The starting design is a nanobody that sits against a DUF7668 domain-containing protein from Rhodospirillales, using mainly its CDR2 and CDR3 loops.

Target: MAKATRFSLSDGERQAIADLVGVLARGAFEDLVRDGRAGRLSAAELKRVIAQYGRRLTELPGSAFDLADCYRLEDKPEKLAIDLPLWTVEDGRSDLTLSLTLQRMGSEIALRIDDLHVL

Starting binder: QVQLVESGGGLVQAGGSLRLSCAASESISSFNTMGWFRQAPGPEREFVATIRLEFGRIYYRNSVKGRFTISRDNAKNTVYLQMNNMKPEDTAVYYCAAARGSAISLPDLYDYWGQGTQVTVSS

Here is the predicted structure of the unmutated complex.
Amino acid sequence: MAKATRFSLSDGERQAIADLVGVLARGAFEDLVRDGRAGRLSAAELKRVIAQYGRRLTELPGSAFDLADCYRLEDKPEKLAIDLPLWTVEDGRSDLTLSLTLQRMGSEIALRIDDLHVL
Amino acid sequence: QVQLVESGGGLVQAGGSLRLSCAASESISSFNTMGWFRQAPGPEREFVATIRLEFGRIYYRNSVKGRFTISRDNAKNTVYLQMNNMKPEDTAVYYCAAARGSAISLPDLYDYWGQGTQVTVSS
């Protein structure tokens, strides 16, 4: 069973995640679909989940990554699953959680959304 | 033609336990995710628990966390839901679901569904 590992993300990986969250916060969902970072979610699904949550997303503060849970495969350490709470204007830290898959490919990173949820 | 078959549903008194099984017609290692959803009277299927098979990462609905446990047996192509300390609000039809791509809580991302098994918790 994979275990959560905080602080395992590189500065570049943190920046890539922060950039993705910035796109979400600006409501530019079609950009995420176009570049593949939306994964299997459509722009309409991302919009609907955020609208139903009823709060305005903000960019991540630098400390947000202290709350990230990272999981890796024992036999494929270059793949990570990441669960990260999002921030909102109204509440600051929220229980709206972004689930991501990150693939390390040498010096490059592939990042995609798996889900956006309140469990 | 993937088939998922649930079993183990029934009537249980509050505080009791049930174990659901979901047998897949093919190797469960071919799926990214398998899990359980439930539907009480109403139109929506509610997320209960999923396992991302590649990562072994497990997710639970908050209201069942600590009471329910999802597990798998790859040799039997089966996923289980152990439900302990059951409450009347757990009453629902429980559905097994599987996806070949990433999925967690969103039922629309699941490609295959079982027929459902009724679980009733009496007070």

Numbering runs sequentially along each chain, without an antibody scheme. All structures and binding outcomes here are computed, not measured.

CDR2 lies across the target's strands around Y71, L73 and D83. CDR3 runs along the target's D114 and D115 and reaches its loop residue R40, while the binder's framework residues F47 and N62 meet the target's terminal L119. Each variant is built on the best design so far, called the baseline.

## Variant 1: S105N

The binder's S105, in CDR3, hydrogen-bonds to the target's D115 through both backbone and side chain. Changing it to asparagine is predicted to impair binding severely.

No reliable pose emerges, so the new contacts are unknown. Asparagine may be a poor fit where the backbone lies so close to a target strand. The starting design remains the baseline.

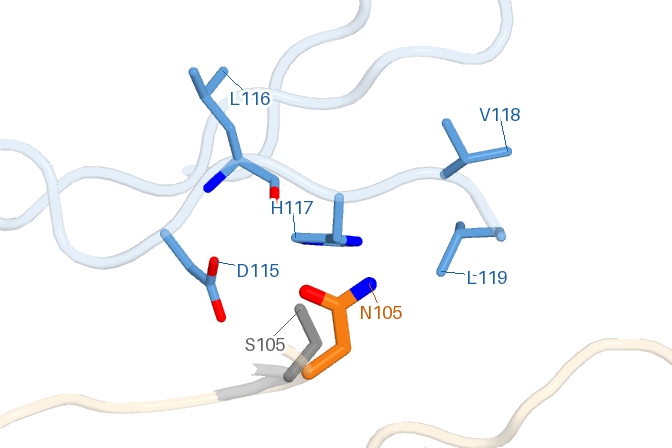
S105N beside the target's D115 to L119, with the old side chain in gray, the new one in orange and target residues in blue. In every panel, a dashed line is a polar contact in that particular model; the text follows the consensus of the predictions, so the two can differ.

## Variant 2: R57D, G101I, S105N

The binder's R57 rests on the target's Y71 and forms a salt bridge with D83, G101 grazes R40, and S105 bonds to D115. The three substitutions are predicted to destabilize the complex greatly.

Again the binder cannot be placed with confidence. An aspartate near the target's D83 could be repelled, but S105N already does comparable damage alone, so little can be said about the other two. None is kept.

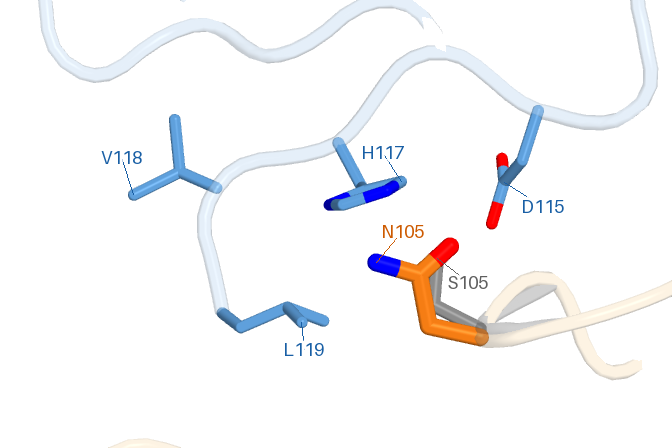
S105N near the target's D115, H117, V118 and L119, with the variant laid onto the earlier design's pose.

## Variant 3: E54D, Y59I, I104F

The binder's E54 touches the target's L73 and pairs with K79. Y59 hydrogen-bonds to D83 and packs against it and L119, while I104 leans on D115. This variant is predicted to fall far below the baseline.

Its pose is uncertain. Isoleucine cannot supply tyrosine's hydrogen bond, aspartate shortens the acid's reach, and phenylalanine may crowd the strand. Any of these could matter, and all are dropped.

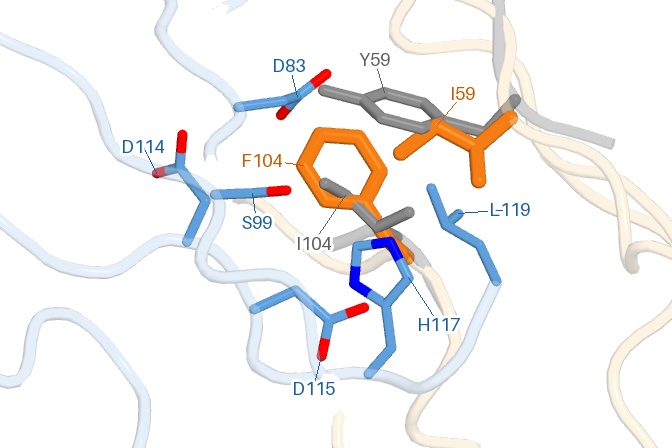
I104F and Y59I among the target's D83, D115, H117 and L119.

## Variant 4: D108S

In CDR3, the binder's D108 sits close to another negative charge, E45 on a target helix. Replacing it with serine is predicted to enhance binding.

S108 hydrogen-bonds to E45, and the binder's R57 gains a hydrogen bond to the target's Y71. The likely benefit is that a small, neutral hydroxyl turns repulsion into attraction. This variant becomes the baseline.

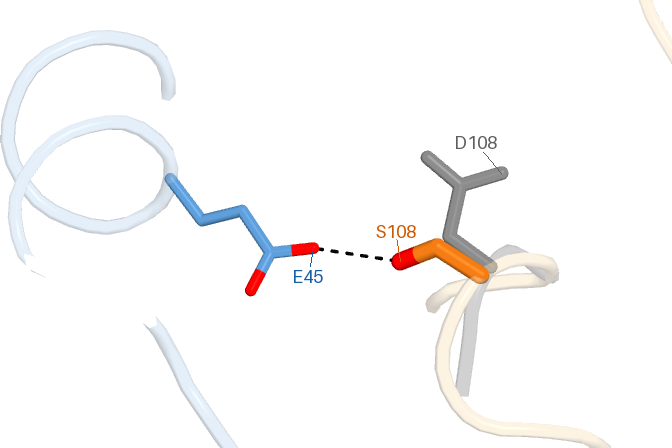
D108S next to the target's E45.

## Variant 5: R57I, I104N, L109W

The binder's R57 engages the target's Y71 and D83, and I104 packs against D115. L109 touches R40 and L41, with a backbone hydrogen bond to R40. Together, these substitutions strongly destabilize the modelled complex.

N104 adds hydrogen bonds to D115, but I57 only packs on Y71, W109 loses R40, and the binder's N62 loses its hydrogen bonds to L119. Tryptophan's bulk may displace the loop, though no single cause is isolated. The baseline stands.

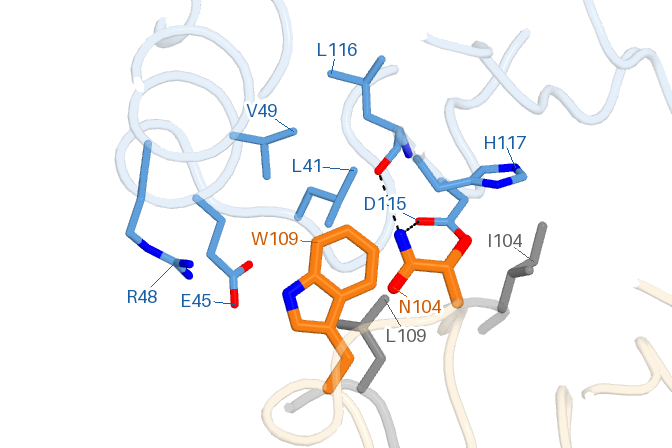
L109W and I104N near the target's L41, E45, D115 and H117.

## Variant 6: S102N, A103S, S105V

The binder's S102 hydrogen-bonds to the target's D114 and, through its backbone, to R40. A103 brushes R40, and S105 bonds to D115. The binder bearing these substitutions is predicted to outperform the baseline.

N102 hydrogen-bonds to both T101 and D114, while S103 makes only light contact. V105 keeps the backbone bond to D115 and packs against H117. Valine's preference for an extended backbone may suit this stretch, but the credit cannot be divided. All three enter the baseline.

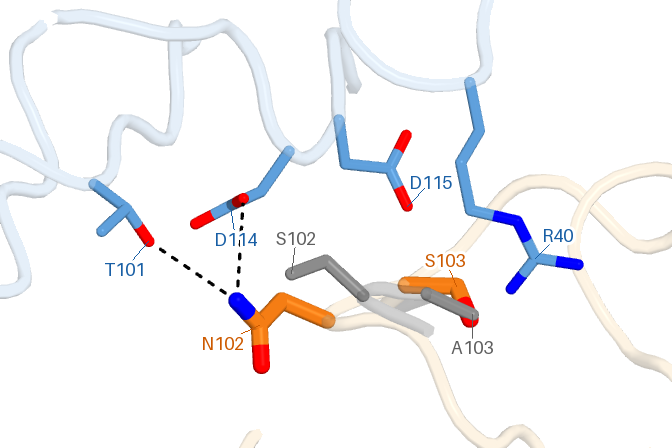
S102N and A103S beside the target's R40, T101, D114 and D115.

## Variant 7: Y59E, N102R, I104L

The binder's Y59 contacts the target's D83 and L119, and N102 bonds to T101 and D114. I104 packs against D115 and H117, its backbone bonded to D115. The predicted result is a severe impairment of binding.

There is no dependable pose to inspect. Glutamate would bring a like charge toward D83, and arginine may be too long for position 102. As in variant 3, Y59 and I104 change together, so their roles remain entangled. Nothing carries forward.

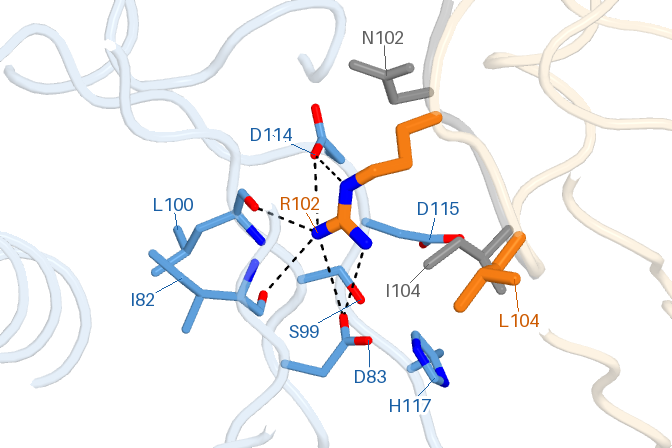
N102R and I104L near the target's S99, D114, D115 and H117.

## Variant 8: R57K

The binder's R57 now forms salt bridges with the target's D69 and D83, and both packs against and hydrogen-bonds to Y71. Substituting lysine leaves the predicted stability of the complex about unchanged.

K57 retains only the packing on Y71, which suggests that arginine's polar contacts add little net benefit. The baseline keeps R57.

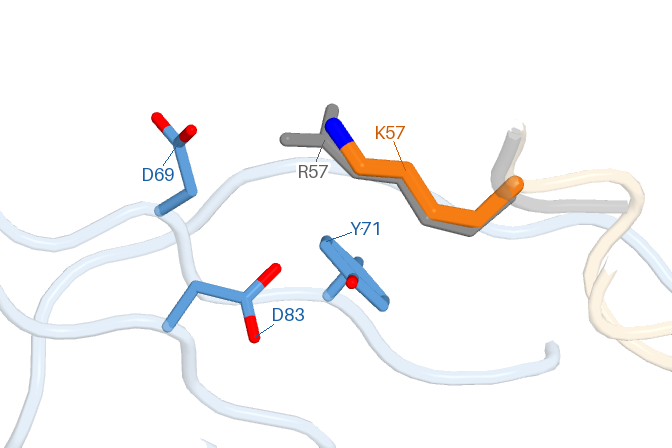
R57K beside the target's D69, Y71 and D83.

## Variant 9: R57K, A99S, L106T

Here R57K is joined by two CDR3 substitutions. The binder's A99 grazes the target's R40, while L106 packs against V49 and D115 and bonds to D115 through its backbone. This variant is predicted to perform like the baseline.

K57 hydrogen-bonds to Y71, and S99 to R40. T106 keeps the backbone bond and trades leucine's packing for a side-chain hydrogen bond to D115. Gains and losses may cancel, and the variant is not adopted.

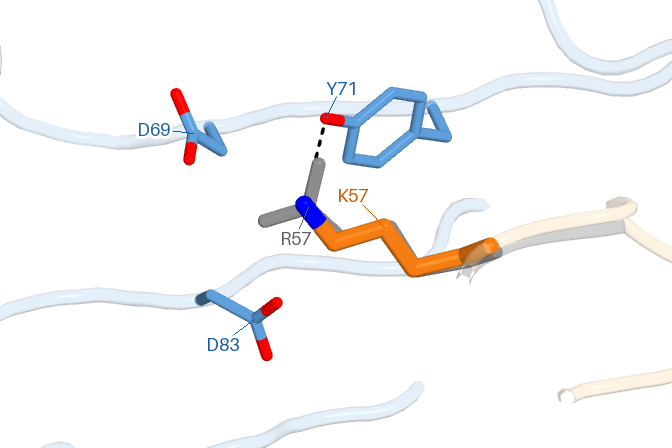
R57K with the target's D69, Y71 and D83.

## Variant 10: A99S

On its own, A99S adds a hydroxyl where the binder only skims the target's R40. No net effect on binding is predicted.

S99 hydrogen-bonds to R40, while the binder's N62 loses a bond to the backbone of L119. The new bond may be worth little more than the bonds to water it replaces. A99 stays.

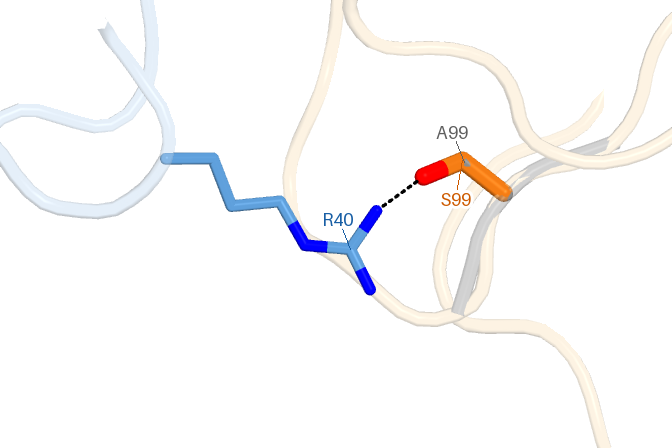
A99S next to the target's R40.

## Variant 11: F55K, G101S, D111E

The binder's F55 lies on the target's Y71, R72, L73 and A81. G101 is in light contact with R40, and D111 forms a salt bridge with it. These substitutions leave the modelled complex about as stable as before.

K55 shifts to E74 and D75, pairing with the latter, while the binder's E54 loses its K76 salt bridge and nears D75's like charge. S101 packs on R40, and E111 preserves the salt bridge. The new contacts seem to offset the lost ones, and the baseline holds.

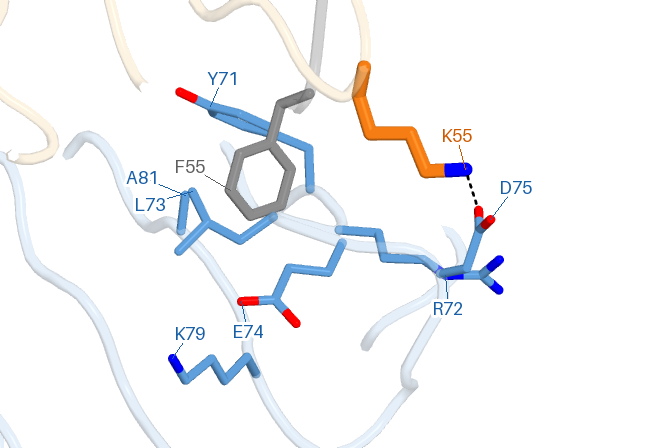
F55K near the target's Y71 to D75, K79 and A81.

## Variant 12: F55Y, R57K, N102D

The binder's F55 covers the target patch around L73, R57 contacts D69, Y71 and D83, and N102 bonds to T101 and D114. With all three replaced, the binder is predicted to surpass the baseline.

Y55 covers the same patch, and K57 just packs on Y71. D102 gives up its hydrogen bonds and sits near D114's like charge, but gains a salt bridge with the target's R112. Since R57K alone is neutral, the gain probably involves that bridge, the tyrosine or both. This is the new baseline.

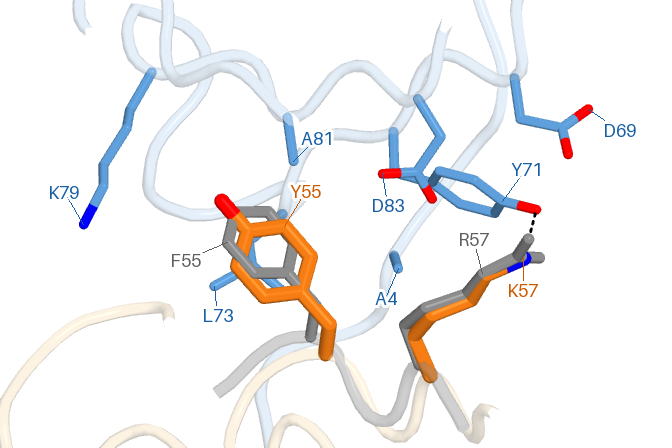
F55Y and R57K against the target's D69, Y71, L73, A81 and D83.

## Variant 13: L109I

The binder's L109 packs against the target's R40, L41 and D115, with a backbone bond to R40. Changing it to isoleucine has no net effect on predicted binding.

I109 loses the bond but packs against the same residues, so a similarly sized hydrophobic side chain appears sufficient. L109 is retained.

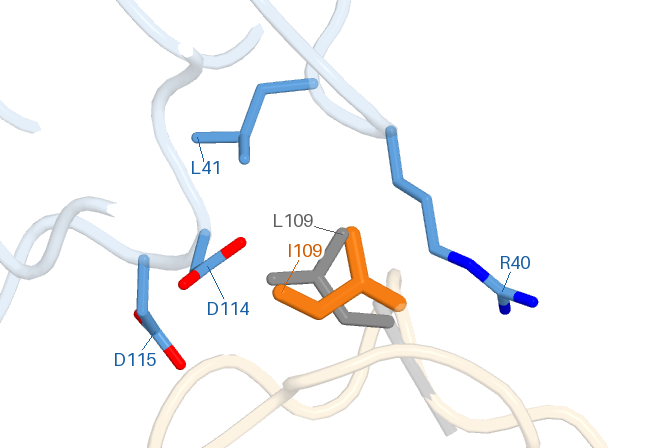
L109I among the target's R40, L41, D114 and D115.

## Variant 14: Y55F, D102N, V105T

The binder's Y55 lies on the L73 patch, D102 pairs with the target's R112, and V105 contacts D115 and H117. Reverting the first two and placing threonine at the third is predicted to destabilize the complex.

F55 packs as tyrosine did, N102 trades the salt bridge for its earlier hydrogen bonds, and T105 adds a bond to D115. The binder's I104, L106 and L109 each lose a packing partner. Undoing variant 12's gain could explain the decline without implicating threonine. The baseline is unchanged.

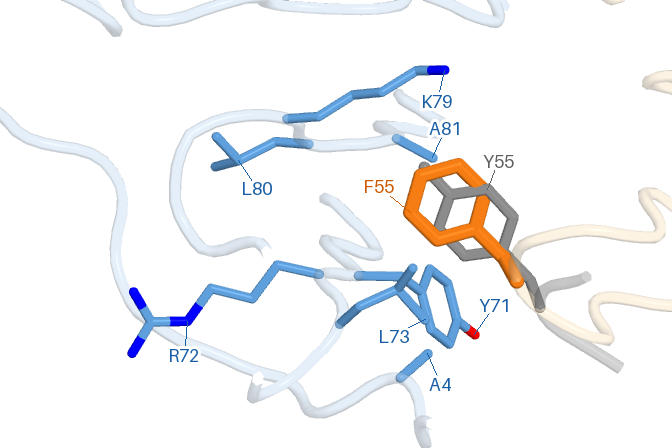
Y55F over the target's Y71, R72, L73 and A81.

## Variant 15: A99V, S103Q, L106G

The binder's A99 skims the target's R40, S103 lightly touches D114 and D115, and L106 contacts V49 and D115. This variant is predicted to underperform the baseline by a wide margin.

Q103 hydrogen-bonds to the backbone of A38, R40 and I113, while V99 remains peripheral. G106 scarcely reaches D115, and the binder's I104 and L109 lose some packing. Glycine may loosen the loop, although the other substitutions could contribute. None is kept.

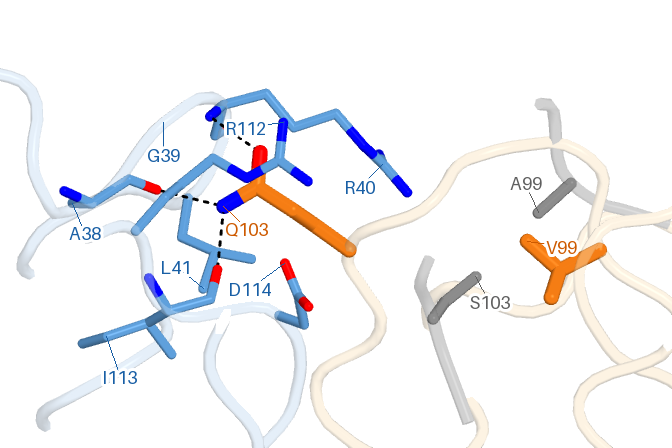
S103Q and A99V near the target's A38 to L41 and R112 to D114.

## What this target wants

The best design is variant 12, which differs from the start by F55Y, R57K, S102D, A103S, S105V and D108S. It is predicted to bind far better, with a confidently modelled interface.

Final binder: QVQLVESGGGLVQAGGSLRLSCAASESISSFNTMGWFRQAPGPEREFVATIRLEYGKIYYRNSVKGRFTISRDNAKNTVYLQMNNMKPEDTAVYYCAAARGDSIVLPSLYDYWGQGTQVTVSS

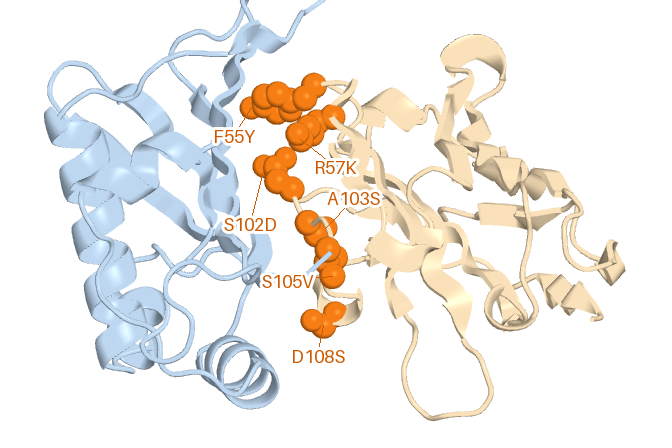
The final complex, with the target in pale blue, the binder in pale orange and side chains that differ from the start as orange spheres.

The predictions favor a CDR3 whose backbone at positions 104 to 106 hydrogen-bonds to the target's D115, with branched hydrophobic side chains against H117 and V49. Around that core, they favor a neutral hydroxyl at 108 facing E45, leucine or isoleucine at 109 against L41, and an acid at 111 for R40. Aspartate at 102 can reach R112, though its benefit is never isolated.

In CDR2, the favored arrangement has tyrosine at 55 on the L73 patch, either lysine or arginine at 57 against Y71, and Y59 bonded to D83. The framework's F47 and N62 hold the target's L119.

The clearest things to avoid are asparagine at 105 and an acid at 108. Replacing Y59 or I104, or placing tryptophan at 109 or glycine at 106, also accompanies large predicted losses, but only in combinations. Extra hydrogen bonds alone are a poor guide, since several variants gain them with no predicted benefit.